Walking a nanobody along the surface of a HigA family antidote protein

The target is a bacterial addiction module antidote protein of the HigA family, and the binder is a nanobody.

Target sequence: MIHEPLHPGEIIKELCINATGLTVTQVAKKLGVDRTTFSRLINGHAGISPEMAVRLSIALETPAAMWMNLQRDFDLYKAEKRRKKLRVEKITQAAA
Starting nanobody sequence: EVQLVESGGGLVQAGGSLRLSCVASGINSNLDFMAWYRQPPGNERDWVATIVKRSPNYADSVKGRFTVSRDNAKNTLYLQMNSLEPEDTATYYCWDMLRRIWGQGTLVTVSS

This is the structural model for those sequences.
Amino acid sequence: MIHEPLHPGEIIKELCINATGLTVTQVAKKLGVDRTTFSRLINGHAGISPEMAVRLSIALETPAAMWMNLQRDFDLYKAEKRRKKLRVEKITQAAA
Amino acid sequence: EVQLVESGGGLVQAGGSLRLSCVASGINSNLDFMAWYRQPPGNERDWVATIVKRSPNYADSVKGRFTVSRDNAKNTLYLQMNSLEPEDTATYYCWDMLRRIWGQGTLVTVSS
């Protein structure tokens, strides 16, 4: 698909695991979260919450807003793929 | 050993444009996880832009005026800065997110 954004979990895995050689358990500890919570995040079973964005920003010295934007772009892309299936009418002013 | 060298800074009038370059030198540079930061005189470093794979992101203060890009063949990261304002005056740094290394910086001065 053209213009498909990367899943945010894939990006986190690259920066936290692949680039460092640390284990899932080690990174979860550094982030201050359960191993399961982090595992779900990097495997695409959970999105980046605002709290997780802050944790990532501290750990990776990245802007928290970047993480929220990545998650937003991914979520919006998925929702837009269903545009033609949405039954929505334009909201207009009531007739005078 | 990877090193980042910024260039393209200088003095420009308000409303003008500049393009900054960040050349990565070293054996195997990967520019998929890069950022621009700036440090105004007497202030902390502030985030300007990131480029993660093909996904650019911008601070609100520069959105619509600045564009980050890269040329992998030249191992160079760019920051195109348009409609410059005096508040954009700062030393601009590139940062490699994978390797956690900073460039030396290039000074941009925007005068009225």

Nothing here was tested in the laboratory: the structures are computed, and so is every outcome, each replacement being judged by how sound a structure prediction model found the resulting interface. Residues are numbered sequentially along each chain, not by an antibody scheme.

The first round paired N57R in CDR2 with L98P in CDR3. In the starting nanobody, Asn57 hydrogen-bonded to the target's Asn69, while Leu98 packed against the target's Leu15. The double variant ranked lower than the starting design, which therefore remained the parent sequence. Arg57 lay against the target's Leu70 and formed a salt bridge with its Asp73, and Pro98 still met Leu15. Elsewhere, the binder's Thr50 lost its contact with the target's Met66. The new salt bridge evidently did not make up for whatever was lost, but the pair cannot be separated.

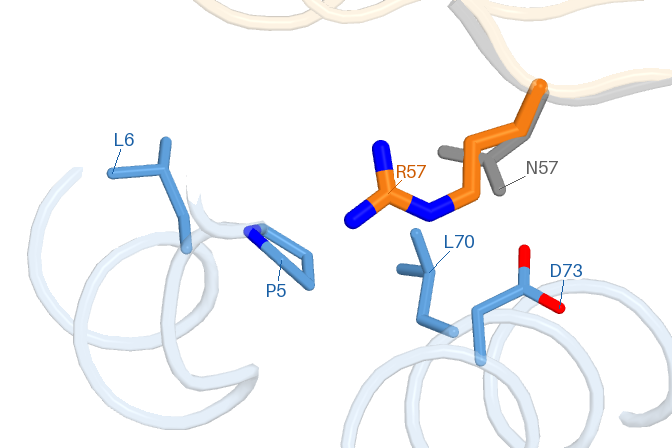
N57R with the target's Pro5, Leu6, Leu70 and Asp73; the old side chain is gray, the new one orange and the target's residues blue. In every panel, a dashed line is a polar contact in that particular model; the discussion ignores those that don't recur across predictions.

Round two made a single replacement in CDR1, N28G. Asn28 had no steady contact with the target. The change was predicted to be tolerated, ranking about level with the parent sequence, and it was not carried forward. Gly28 made no steady contact either, so the likely reason is simply that this side chain takes no part in the interface.

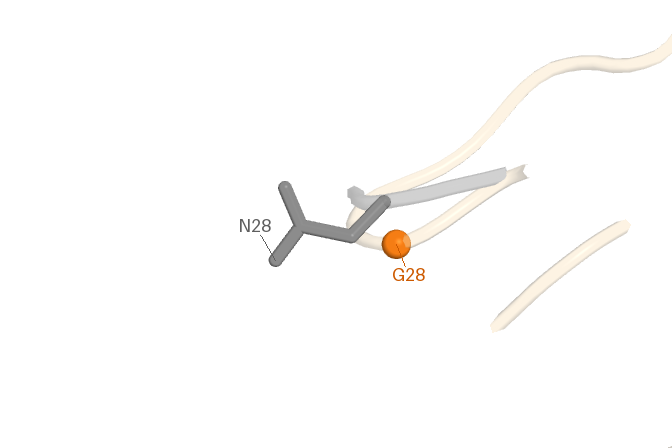
N28G, with no target residue close enough to be drawn.

Round three turned to CDR3 with R100I. Arg100 was a busy residue: its side chain hydrogen-bonded to the backbone of the target's Ala59, it packed against Leu60, and it formed a salt bridge with Glu61. The replacement was predicted to be severely damaging, and the parent sequence stood. The model could no longer place the variant reliably, so its contacts cannot be read. A plausible reason is charge: isoleucine is nonpolar and cannot form a salt bridge with Glu61.

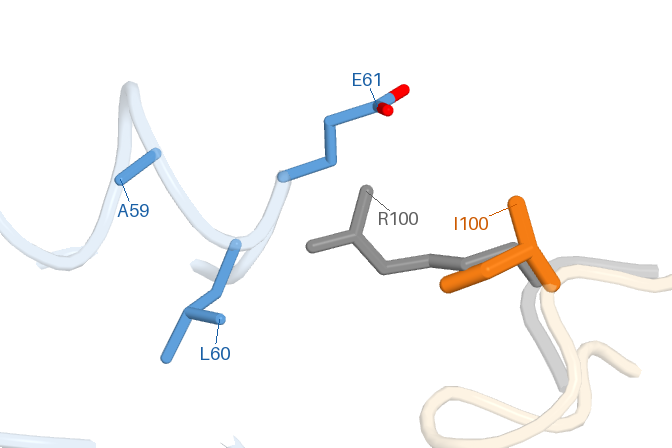
R100I laid onto the earlier design's pose, with the target's Ala59, Leu60 and Glu61.

Round four combined two CDR2 replacements, V52I and S55Q. Val52 packed against the target's Ile11, and Ser55 only grazed Leu70. Together they were predicted to boost binding, and both were carried forward into a new parent sequence. Ile52 kept the contact with Ile11. Gln55 rested against the target's Pro5, and its side chain hydrogen-bonded to the backbone of Leu6. The longer, polar glutamine may have helped by reaching a partner that serine did not, though this round alone cannot divide the credit.

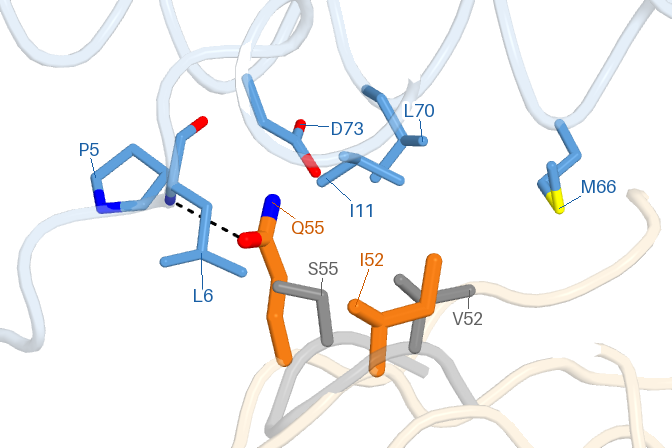
V52I and S55Q with the target's Pro5, Leu6, Ile11, Met66, Leu70 and Asp73.

Round five returned to position 57 with N57L. In the new parent sequence, Asn57 both hydrogen-bonded to and packed against the target's Asn69. The replacement ranked higher and was kept. Leu57 gave up the hydrogen bond but lay against both Asn69 and Leu70. Around it, the binder's Phe33 gained contact with the target's Ile11, Ile52 with Leu6, and Lys53 formed a salt bridge with Glu14. Leucine's nonpolar side chain probably suited Leu70, although those other shifts may have contributed.

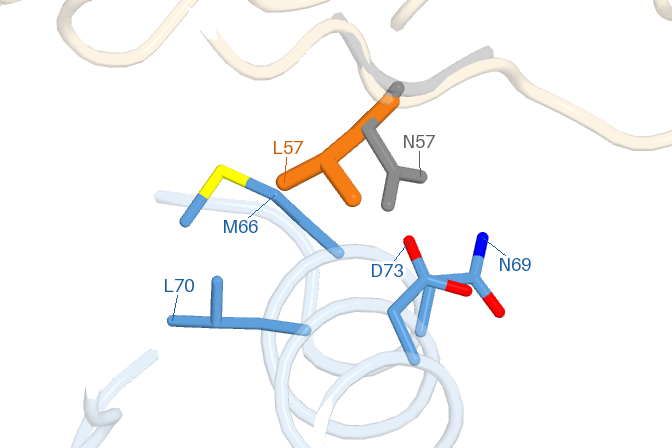
N57L with the target's Met66, Asn69, Leu70 and Asp73.

Round six paired S29A in CDR1 with R54N in CDR2. Neither Ser29 nor Arg54 had a steady contact with the target. The pair was predicted to be tolerated, with no real change in rank, and the parent sequence was retained. Ala29 and Asn54 also made no steady contacts, which fits the idea that neither side chain was contributing much.

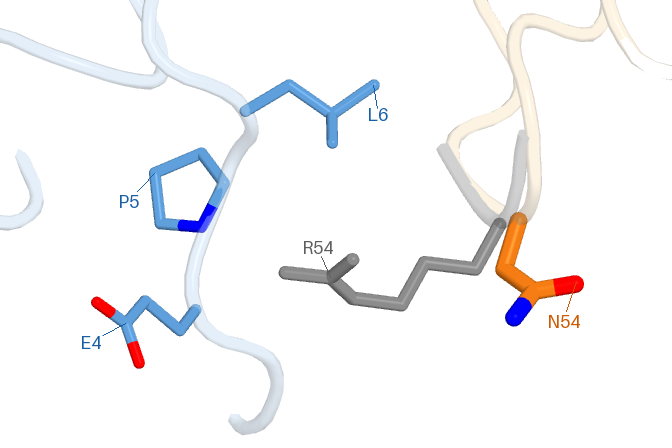
R54N with the target's Glu4, Pro5 and Leu6.

Round seven made four replacements: F33N in CDR1, and T50R, P56I and L57F in CDR2. Phe33 packed against the target's Ile11, Glu14 and Leu15; Thr50 met Met66; Pro56 was only just within reach of Asp73; and Leu57 covered Asn69 and Leu70. The combination ranked far lower, leaving the parent sequence in place. No trustworthy placement emerged, so the new contacts are unknown. Putting polar Asn33 where an aromatic ring had faced Ile11 and Leu15 may have hurt, but the four effects cannot be untangled.

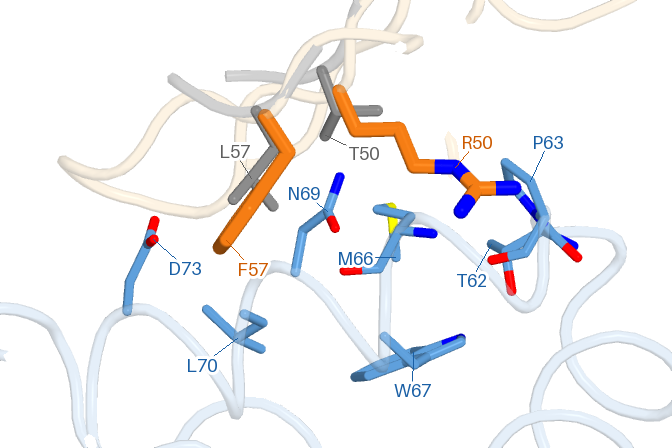
L57F and T50R laid onto the earlier design's pose, with the target's Thr62, Pro63, Met66, Trp67, Asn69, Leu70 and Asp73.

Round eight also changed four residues: R54Y, L57F and Y58S in CDR2, and R100W in CDR3. Arg54 had no steady contact, Leu57 packed against the target's Asn69 and Leu70, and Tyr58 hydrogen-bonded to Asn69 through its own backbone. Arg100 still held Ala59, Leu60 and Glu61. The set was predicted to diminish binding strongly and was dropped. Phe57 kept both of leucine's contacts, Tyr54 found none, and Ser58 was left only brushing Asn69. Trp100 packed against Leu60 and Glu61 but, being uncharged, could not restore the salt bridge, a likely part of the loss.

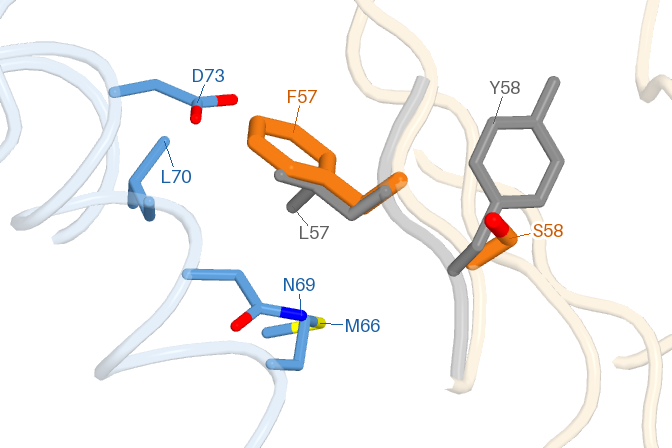
L57F and Y58S with the target's Met66, Asn69, Leu70 and Asp73.

Round nine brought together F33W, T50A, P56A and R100Q. The parent residues were Phe33 against the target's Ile11, Glu14 and Leu15, Thr50 against Met66, Pro56 at the fringe near Asp73, and Arg100 with its contacts to Ala59, Leu60 and Glu61. This group, too, ranked far lower, and the parent sequence was unchanged. Trp33 preserved all three of phenylalanine's contacts, Ala50 lost Met66, and Ala56 stayed marginal, near Met1 and Asp73. Gln100 merely skimmed Leu60. Losing the positive charge opposite Glu61 is again a reasonable suspect, though not an isolated one.

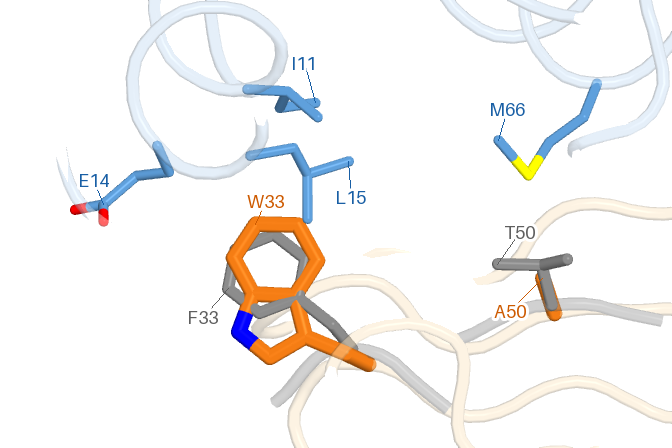
F33W and T50A with the target's Ile11, Glu14, Leu15 and Met66.

Round ten coupled Q55S with R100K. Gln55 packed against the target's Pro5 and Leu6, and its side chain hydrogen-bonded to the backbone of Leu6 and to Asp73; Arg100 made its usual three interactions. The pair was predicted to be damaging, so neither replacement was adopted. Ser55 kept only its packing against Leu6. Lys100 retained the salt bridge with Glu61 but lost the hydrogen bond to Ala59 and the contact with Leu60. Charge alone may not replace everything arginine does, yet the shorter Ser55 could equally explain the drop.

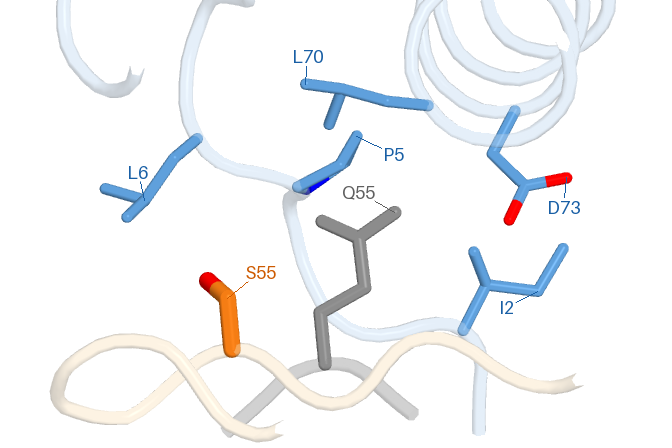
Q55S with the target's Ile2, Pro5, Leu6, Leu70 and Asp73.

Round eleven stayed in CDR3 with M97L and R100P. Met97 packed against the target's Met66, beside Arg100 with its contacts to Ala59, Leu60 and Glu61. The variant ranked lower, and the parent sequence held. Leu97 shifted to Leu15 and Thr62, while Pro100 came only marginally near Glu61. Because proline carries no charge, the missing salt bridge is the simplest explanation, but the contribution of Leu97 remains unresolved.

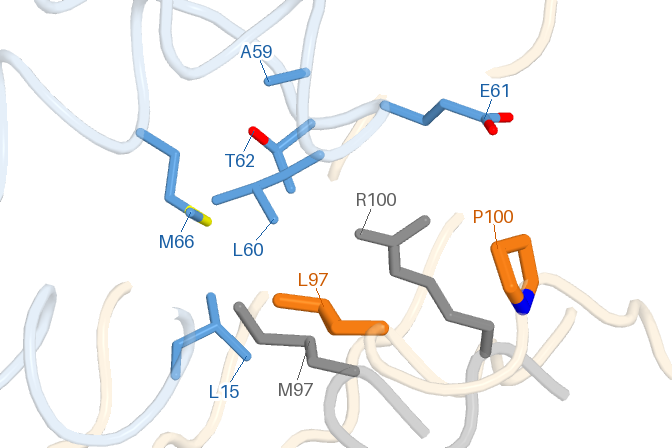
M97L and R100P with the target's Leu15, Ala59, Leu60, Glu61, Thr62 and Met66.

Round twelve tried F33S, K53N, R54K and P56T. Phe33 lay against the target's Ile11, Glu14 and Leu15; Lys53 packed against Leu6 and formed a salt bridge with Glu14; Arg54 had no steady contact; and Pro56 hovered near Asp73. The four were predicted to diminish binding, and none was carried forward. Ser33 scarcely reached Leu15, Asn53 scarcely reached Glu14, and Lys54 and Thr56 found nothing steady. The small, polar Ser33 and uncharged Asn53 probably gave up useful contacts, in proportions this round cannot reveal.

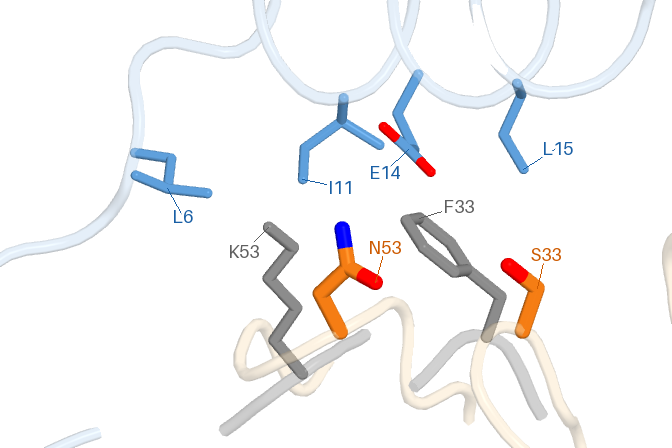
F33S and K53N with the target's Leu6, Ile11, Glu14 and Leu15.

Round thirteen tested Q55S by itself. Gln55 still had its packing against the target's Pro5 and Leu6 and its side-chain hydrogen bonds to the Leu6 backbone and Asp73. On its own, the replacement was predicted to be damaging, and glutamine was kept. Ser55 had only slight contact with Glu4, Pro5 and Leu6. Its shorter side chain probably could not sustain the hydrogen bonds. This single change shows that Ser55 could account for at least some of the drop in round ten, while leaving Lys100 unjudged.

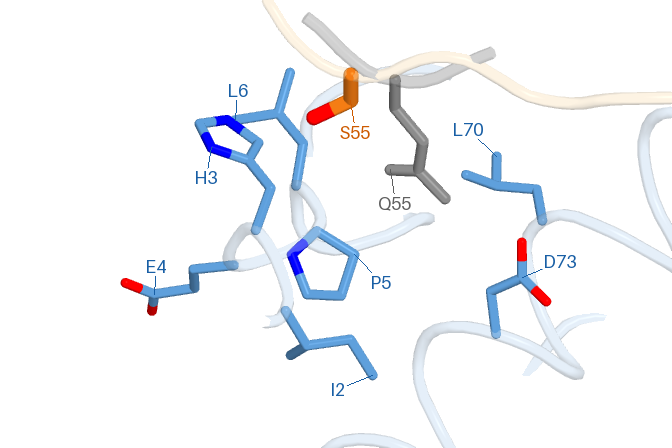
Q55S with the target's Ile2, His3, Glu4, Pro5, Leu6, Leu70 and Asp73.

Round fourteen rebuilt much of CDR2 with T50F, P56S, L57T and Y58F. Thr50 packed against the target's Met66, Pro56 sat at the edge near Asp73, Leu57 covered Asn69 and Leu70, and Tyr58 offered its backbone hydrogen bond to Asn69. The group was predicted to be advantageous, and all four replacements entered the parent sequence. Phe50 spread over Thr62, Pro63 and Met66. Thr57 hydrogen-bonded to and packed against Asn69, Ser56 had no steady contact, and Phe58 kept the backbone hydrogen bond. Phenylalanine's larger nonpolar surface is a likely source of the gain, though not a proven one.

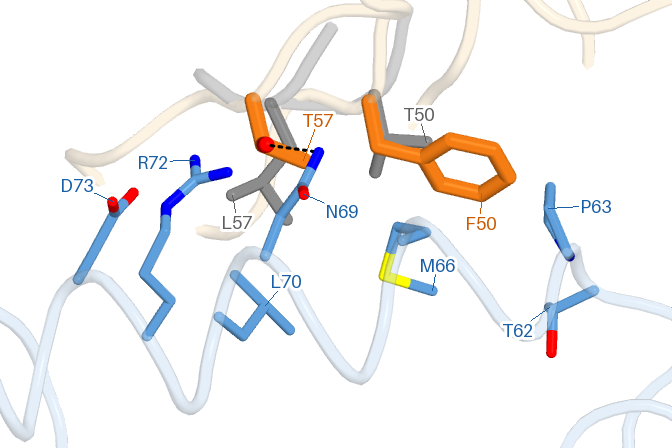
L57T and T50F with the target's Thr62, Pro63, Met66, Asn69, Leu70, Arg72 and Asp73.

Round fifteen combined F50T, R54G, T57E and F58Y. Phe50 covered the target's Thr62, Pro63 and Met66; Arg54 lightly approached Glu4 and Leu6; Thr57 held Asn69; and Phe58 bonded to Asn69 through its backbone. The combination ranked lower, and the parent sequence survived intact. Thr50 retained only Met66, and Gly54 had no steady contact. Glu57 packed against Asn69 and Leu70 and gained a salt bridge with Arg72, but sat close to the like-charged Asp73. Tyr58 kept the backbone bond. The smaller Thr50 and the repulsion near Asp73 are both possible causes.

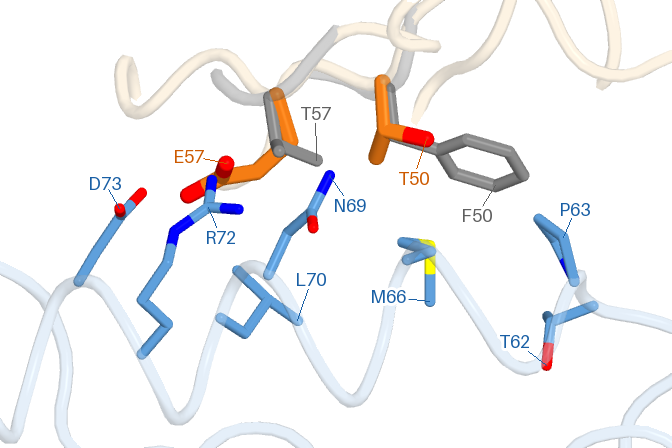
T57E and F50T with the target's Thr62, Pro63, Met66, Asn69, Leu70, Arg72 and Asp73.

Round sixteen paired I52L with T57I. Ile52 packed against the target's Ile11, Met66 and Leu70, while Thr57 hydrogen-bonded to and packed against Asn69. The pair was predicted to be tolerated, ranking about the same, so the parent sequence did not change. Leu52 kept Ile11 and Leu70 but not Met66. Ile57 lost the hydrogen bond while meeting Met66, Asn69 and Leu70. Added nonpolar contact may have roughly offset the lost polar one.

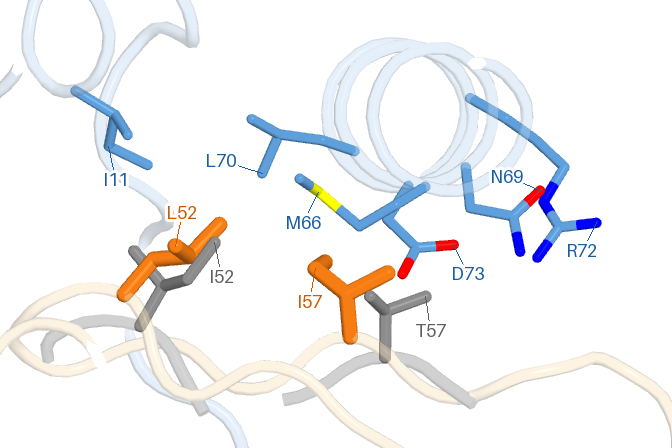
T57I and I52L with the target's Ile11, Met66, Asn69, Leu70, Arg72 and Asp73.

The best design overall was therefore the parent sequence set in round fourteen. It carries T50F, V52I, S55Q, P56S, N57T and Y58F relative to the start, and it ranked far higher than the starting nanobody, with a confidently predicted interface.

Final nanobody sequence: EVQLVESGGGLVQAGGSLRLSCVASGINSNLDFMAWYRQPPGNERDWVAFIIKRQSTFADSVKGRFTVSRDNAKNTLYLQMNSLEPEDTATYYCWDMLRRIWGQGTLVTVSS

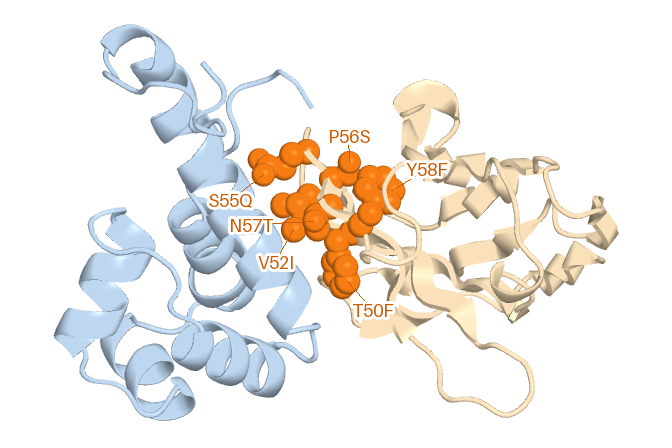
The whole final complex, with the target pale blue, the binder pale orange and the side chains that differ from the start shown as orange spheres.

What this target wants from a binder, as far as the predictions favor anything, begins with arginine at position 100, facing the target's Leu60 and Glu61. Isoleucine there was severely damaging by itself, and tryptophan, glutamine, lysine and proline all appeared in lower-ranked combinations. Glutamine at 55 is the other well-supported choice: it reaches Pro5 and the backbone of Leu6, and shortening it to serine alone was damaging.

Nonpolar bulk suits the surface between these points. Phenylalanine at 50 covers Thr62, Pro63 and Met66, and isoleucine at 52 meets Ile11, Met66 and Leu70, with leucine apparently acceptable. An aromatic residue at 33 fits against Glu14 and Leu15; asparagine and serine there appeared only in losing groups, as did tryptophan, even though it kept the contacts. Lysine at 53 can pair with Glu14, but its own value was never isolated.

Position 57 is more permissive. Leucine was advantageous alone, and threonine and isoleucine both featured in well-ranked designs. Charged residues are a riskier choice, since arginine and glutamate each appeared in lower-ranked combinations, and Arg72 and Asp73 put opposite charges nearby. At 58, phenylalanine and tyrosine both preserve the backbone hydrogen bond to Asn69, so tyrosine's hydroxyl is not needed for it.

The predictions advise against giving up the charge at 100, shortening 55, or placing small or polar residues at 33 without a compensating contact. Positions 28, 29 and 54 offer little leverage: the mild changes tried there in rounds two and six left the ranking about where it was.